The target is a DUF3800 domain-containing protein from Enterobacterales.

Target sequence: MHIAIDDTYGTAGNGNSVYVTKNRRTHVAVIVDDEFVNPLRKSIIDYLQELNVNLGIKAKEFHFTDIYNRQRDWKCLTTNDSITNMLIFQRFAVFAVKFNIKFVIQTVDDRTIKDHGGKLINLNLPGFDTNKFEDLSLLMLLLKLRMRCKNNPENVILFMDEGRERAKTPFAEEIFSGVVASYNGMYESSDSEPLLQLADFIAFCINRSTHLQVKEPRTTFDNDFLCFMQFIHFLDPDENEMRRAIMTKKAKTIHTDLIHWLDRVDKGMKKP

Starting binder sequence: FRVLLQVFRFLSRKKNRRRFERVAQKYKKRINDPNFDEREFVEDIFKESGFDRDVSKLSEEIVQQIFEMIKEFADL

In silico complex, binder last:
Amino acid sequence: MHIAIDDTYGTAGNGNSVYVTKNRRTHVAVIVDDEFVNPLRKSIIDYLQELNVNLGIKAKEFHFTDIYNRQRDWKCLTTNDSITNMLIFQRFAVFAVKFNIKFVIQTVDDRTIKDHGGKLINLNLPGFDTNKFEDLSLLMLLLKLRMRCKNNPENVILFMDEGRERAKTPFAEEIFSGVVASYNGMYESSDSEPLLQLADFIAFCINRSTHLQVKEPRTTFDNDFLCFMQFIHFLDPDENEMRRAIMTKKAKTIHTDLIHWLDRVDKGMKKP
Amino acid sequence: FRVLLQVFRFLSRKKNRRRFERVAQKYKKRINDPNFDEREFVEDIFKESGFDRDVSKLSEEIVQQIFEMIKEFADL
């Protein structure tokens, strides 16, 4: 399997989410079956080239914060008669379904510490400071991925978005060695690895939809994005949980709460 | 744009993907013809896949986006 990891963060936790609070840090892993890796990379590269040819977009990679906000290399997405940036989000949703993408989320916030009763993982691993929400979120994500691999050992190739360390720096050998059939993990640049651009897509969608729960007033575009979030299936959602969410007739943020609820279940946390 | 999301949700289900992909492959040789009728293609895909929507009421822009979505899913 190939894994791509990216992160996102939020400073506001006021509002209607029962599962997330202030000062949250989130890591997302995208999991791609080896047979789909090269077709998916090609689809992402070809789509960027199509946007360059048809719209004059000169970006070297997809960057979903800039696409959403129509900033930097994506400024030209402003047109009178189309929601072209939403069409880009939709195309990546098509890629996720077409290539049977799985993802794992790990959020750490003040509620994570409270719900564990101070029993957070105290691991002495080089390069992780468990007093930092960023490092703790990443470490807990890696442990979730380790548990996933333990039940069905495979060859694992892993890319972490660069920033903590330089591209090509080895990563997480101690966590996966002896658990997987083979392991090769490293930091990588997202402009060189399209799988990291898909991880950026997922991380953005989770964080932005969470932010929009507390935003007042919402723009028309914000509501269109929340509508989009209701139609995407990035986790293999429990049909009973989807049915419950529909029956409660809660706001457009129901899908976001389901994503964070699944993250809490994976951590072994109880009900809110 | 809600129509595009409804089509996406319908076509993304495994049951419906298998059905529409089979139908879409019949067009593989003609789909790049300069005068290919995109609206007729979308109508046939909806009919054969069981998506209950009247394509005649959709704008050309919406039909084109549905066409591109189907092409991406079906590797056309």

All structures and outcomes here are computed predictions, with no laboratory measurement behind them.

What do Leu5Arg, Arg9Gln, Ile62Thr and Glu68Ser do to the starting binder?

Prediction: They are expected to reduce affinity, so the start remains the incumbent. The design cannot be placed reliably on the target. Binder Leu5, in helix 1, originally rests against target Cys227, Phe228 and Phe231. A charged arginine probably suits this nonpolar patch poorly, though the other substitutions may contribute.

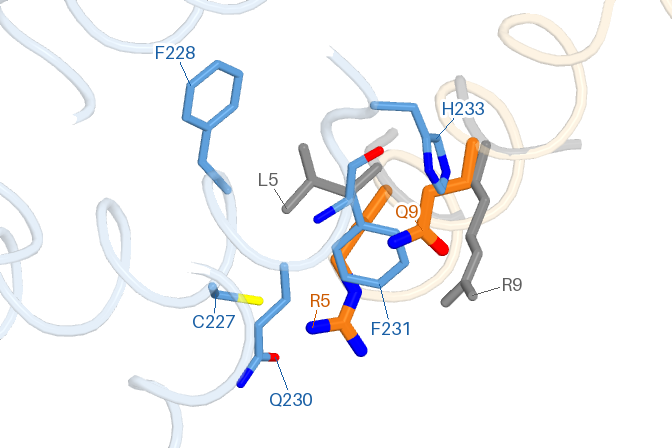
Leu5Arg and Arg9Gln overlaid on the earlier pose near target Phe228 and Phe231, with old side chains gray, new ones orange and target residues blue. The close-ups each come from a single predicted structure, whose polar contacts are dashed; the description keeps to bonds found in a majority of the models.

How do Met69Leu and Glu72Trp fare in helix 4?

Prediction: Lower affinity is expected, and the binding mode becomes uncertain. Binder Glu72 forms salt bridges with target Arg91 and Lys98, which neutral tryptophan cannot replace. That loss may matter more than changing binder Met69, which only grazes target Gln90 and Val94.

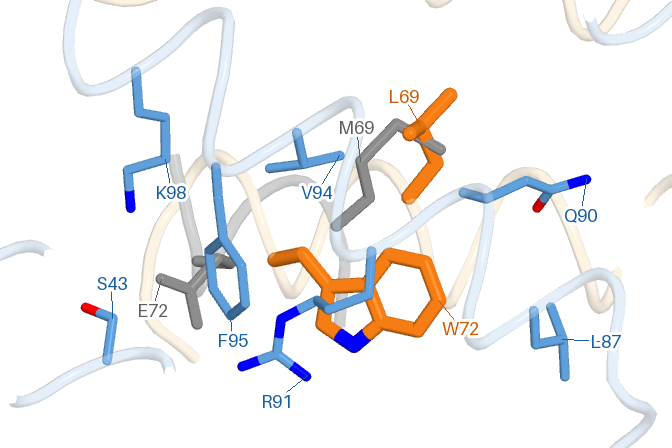
Glu72Trp and Met69Leu beside target Gln90, Arg91, Val94 and Lys98.

What follows from Leu5Met, Gln6Met, Arg9Asp and Gln65Asn?

Prediction: This design is expected to enhance affinity and becomes the incumbent. Binder Met5 keeps contact with target Phe228 and Phe231, while binder Met6 offers Phe231 a less polar partner. Binder Asp9 adds a hydrogen bond to target His233, and binder Asn65 stays against target Leu87. The nonpolar packing and new bond plausibly help, but no single substitution can be credited.

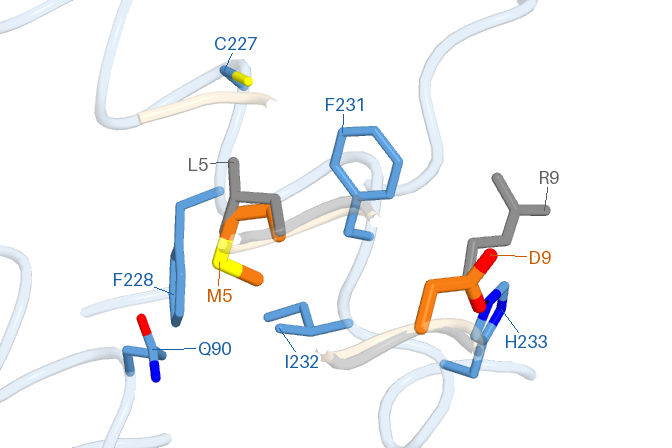
Leu5Met and Arg9Asp beside target Phe228, Phe231 and His233.

What happens with Phe1Arg, Leu4Phe, Met6Arg and Glu72His?

Prediction: They are expected to reduce affinity sharply, and no dependable pose emerges. Arginines replace two nonpolar binder residues: Phe1, against target Met86 and Phe228, and Met6, against target Phe231. Histidine also lacks the negative charge that pairs with target Arg91 and Lys98, so both regions may suffer.

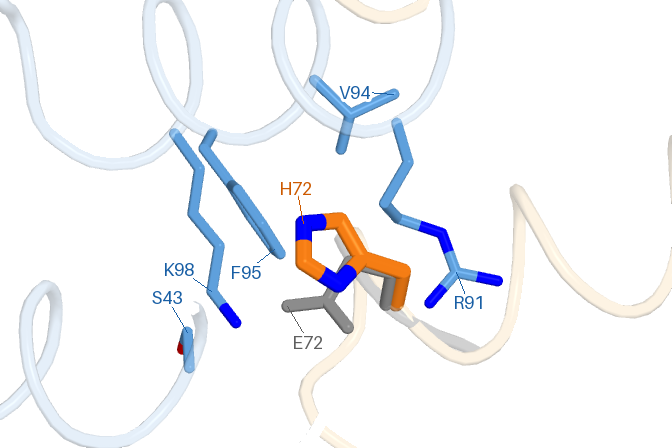
Glu72His overlaid on the earlier pose near target Arg91 and Lys98.

How does the binder respond to Asn65Lys and Phe73Val?

Prediction: A large reduction in affinity is expected, with the placement unresolved. Valine may be too short to cover target Val94 and Val97 as binder Phe73 does. Lysine also brings charge to a position beside target Leu87, and either change could be responsible.

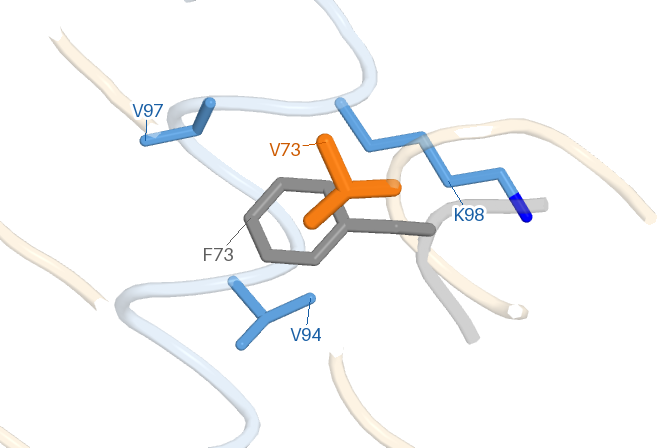
Phe73Val beside target Val94, Val97 and Lys98.

What is the effect of Asp9His with Asp75Arg?

Prediction: The pair is expected to reduce affinity. Binder His9 touches target Phe231 and His233 but loses the hydrogen bond. In the binder's terminal loop, Arg75 puts a positive charge beside target Lys98, probably turning a salt bridge into repulsion.

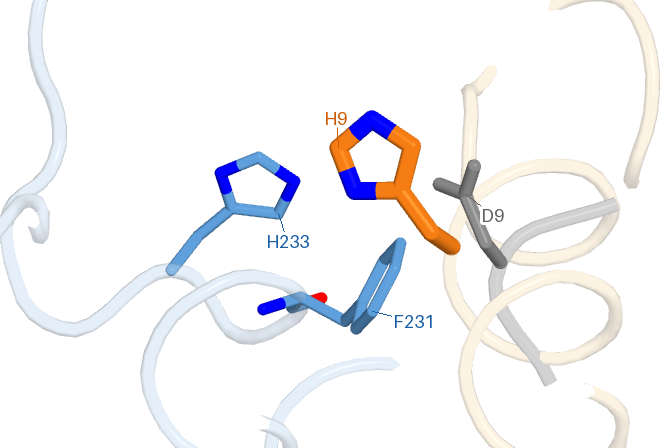
Asp9His beside target Phe231 and His233.

What comes of Arg17Ala and Glu72Leu?

Prediction: Affinity is expected to fall steeply, and the modelled arrangement is unreliable. Alanine cannot make the side-chain hydrogen bonds from binder Arg17, in helix 2, to the backbone of target Val97 and Lys98. Leucine might suit target Val94 and Phe95, but it gives up both salt bridges of binder Glu72.

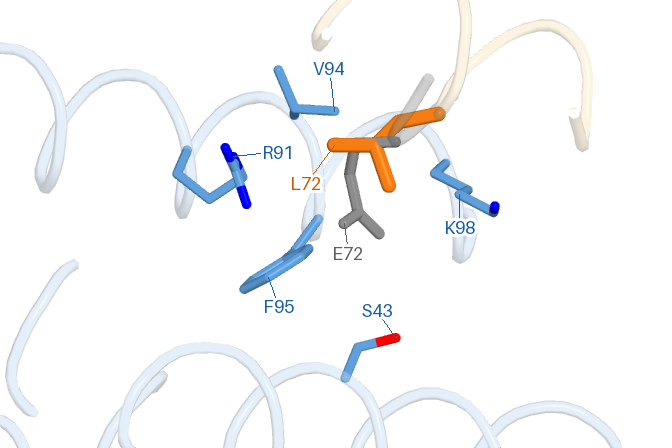
Glu72Leu beside target Arg91, Val94, Phe95 and Lys98.

How do Phe1Ile and Arg17Gly compare with the incumbent?

Prediction: They are expected to reduce affinity. Binder Ile1 touches target Asp224 instead of Met86 and Phe228, probably a poorer match for a nonpolar side chain. Binder Gly17 loses the hydrogen bonds to the target backbone and makes no lasting contact.

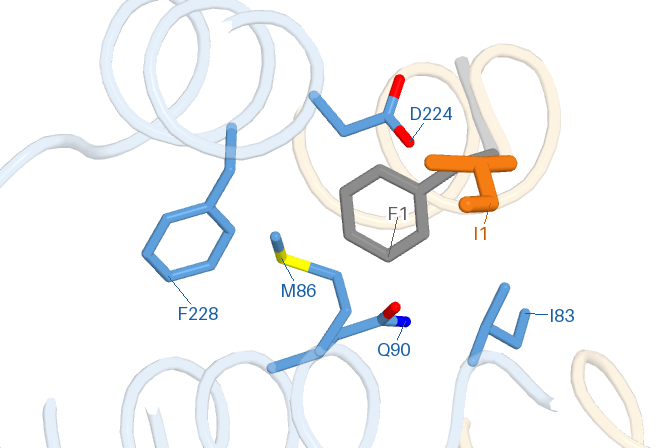
Phe1Ile beside target Met86, Asp224 and Phe228.

What do Arg2Tyr and Val23Ile change?

Prediction: Reduced affinity is expected. Binder Tyr2 meets target Cys227 and Phe231 just as arginine does, and binder position 23 has no consistent contact either way. Elsewhere, binder Arg17 loses its hold on target Val97 and Lys98. That may explain the decline, though how the substitutions cause it is unclear.

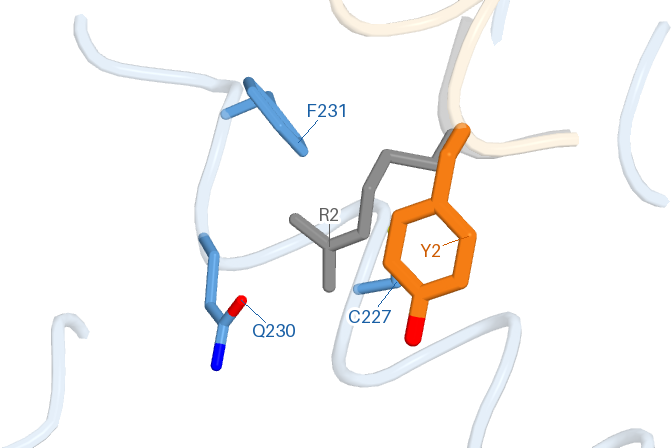
Arg2Tyr beside target Cys227, Gln230 and Phe231.

What happens when helix 4 takes Glu61Lys and Ile62Glu?

Prediction: This design is expected to enhance affinity greatly, and both substitutions are carried forward. Binder Glu61 sits near target Asp81, another negative charge, whereas Lys61 forms a salt bridge with it. Binder Met69 also settles against target Gln90 and Val94. Exchanging repulsion for attraction is a likely reason, although binder Glu62, which has no stable target contact, may help indirectly.

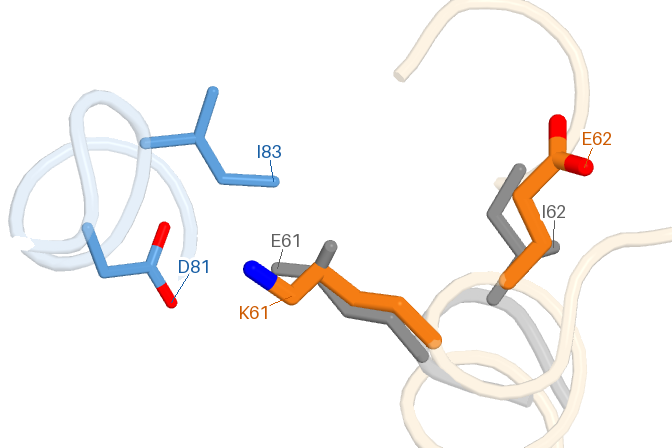
Glu61Lys and Ile62Glu with target Asp81 and Ile83.

Where do Leu4Phe and Asp75Tyr lead?

Prediction: They are expected to reduce affinity substantially, leaving the pose in doubt. Phenylalanine may crowd the spot where binder Leu4 meets target Gln90, while tyrosine removes the charge that pairs binder Asp75 with target Lys98.

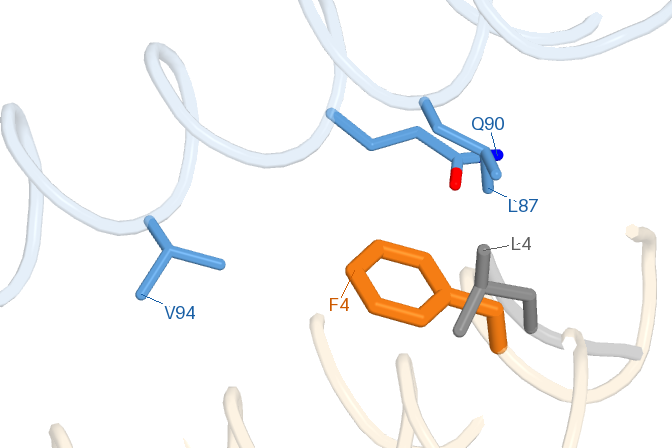
Leu4Phe beside target Leu87, Gln90 and Val94.

How does a design with Met5Tyr and Asn65Met perform?

Prediction: Its expected affinity is lower. The binder shifts, and its Tyr5 keeps target Phe231 but trades Gln90 and Phe228 for Gln230 and Phe234. Binder Met65 reaches more of the target around Leu87, yet binder Met6 and Asp9 leave target Phe231. The bulkier tyrosine may unseat helix 1, though either substitution could drive the movement.

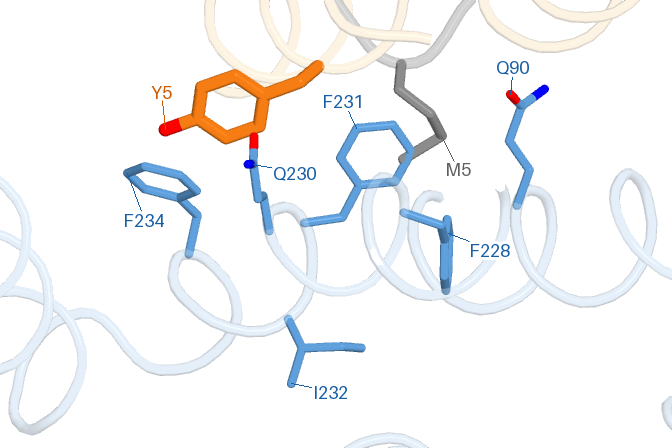
Met5Tyr beside target Phe228, Gln230, Phe231 and Phe234.

What about Lys14Pro and Phe20Met in helix 2?

Prediction: They are expected to enhance affinity, making this design the incumbent. Neither position touches the target consistently, before or after. Binder Phe1 gains contact with target Ile83, and binder Arg13 no longer sits near the like charge of target Arg244. The benefit is presumably indirect, since contacts at the substituted positions do not explain it.

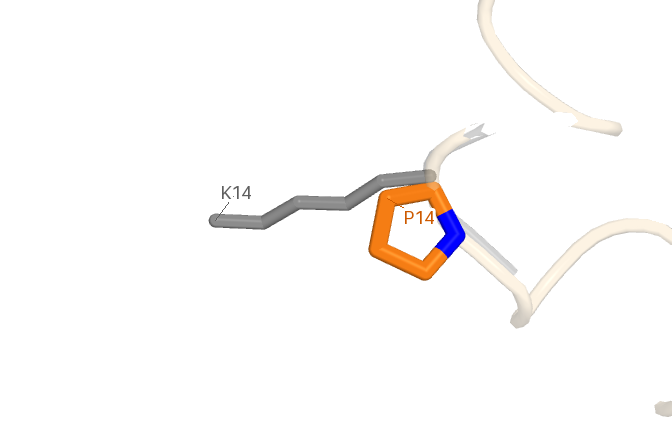
Lys14Pro, with no target residue near enough to draw.

What results from Phe1Ile, Arg2Lys, Phe73Val and Asp75Pro?

Prediction: Together they are expected to reduce affinity severely, with no trustworthy placement. The binder loses the ring lying against target Ile83, Met86 and Phe228, the ring covering target Val94 and Val97, and an acidic partner for target Lys98. These losses probably compound one another.

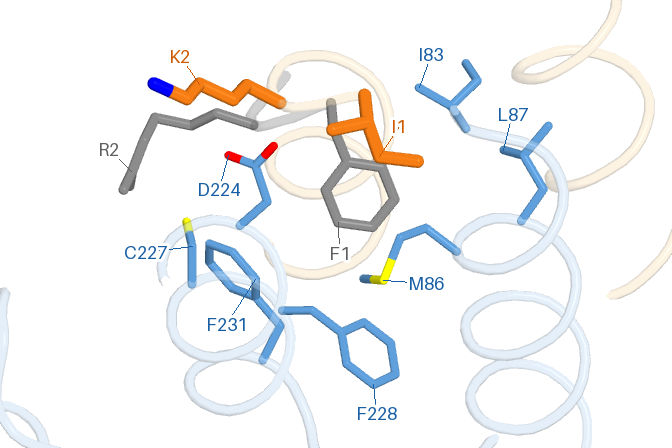
Phe1Ile and Arg2Lys beside target Ile83, Met86, Cys227 and Phe228.

The best design overall carries Leu5Met, Gln6Met, Arg9Asp, Lys14Pro, Phe20Met, Glu61Lys, Ile62Glu and Gln65Asn. Its interface is modelled with confidence, and its expected affinity is far above that of the start.

Final binder sequence: FRVLMMVFDFLSRPKNRRRMERVAQKYKKRINDPNFDEREFVEDIFKESGFDRDVSKLSEKEVQNIFEMIKEFADL

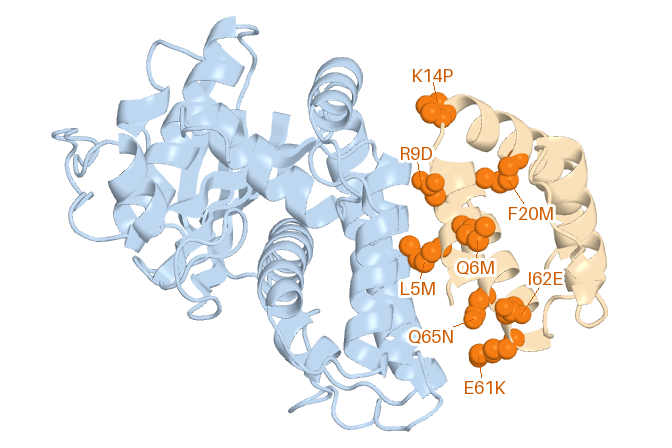
The final complex, with the target pale blue, the binder pale orange and side chains that differ from the start as orange spheres.

Against this target, the predictions favor nonpolar packing bordered by complementary charges. For packing, they favor binder Phe1, Met5 and Met6 around target Phe228 and Phe231, with binder Phe8 and Phe73 covering target Val94 and Val97. For charge, they favor acidic binder residues at 72, facing target Arg91 and Lys98, and at 75, facing Lys98, plus lysine at 61 opposite target Asp81. Hydrogen bonds from binder Asp9 to target His233 and from binder Arg17 to the backbone of target Val97 complete the pattern.

The predictions disfavor designs that remove those binder acids, shorten Arg17, replace the rings at 1 or 73, enlarge Leu4, or put arginine or tyrosine at 5. Because the substitutions come in groups, each single-position preference remains an inference.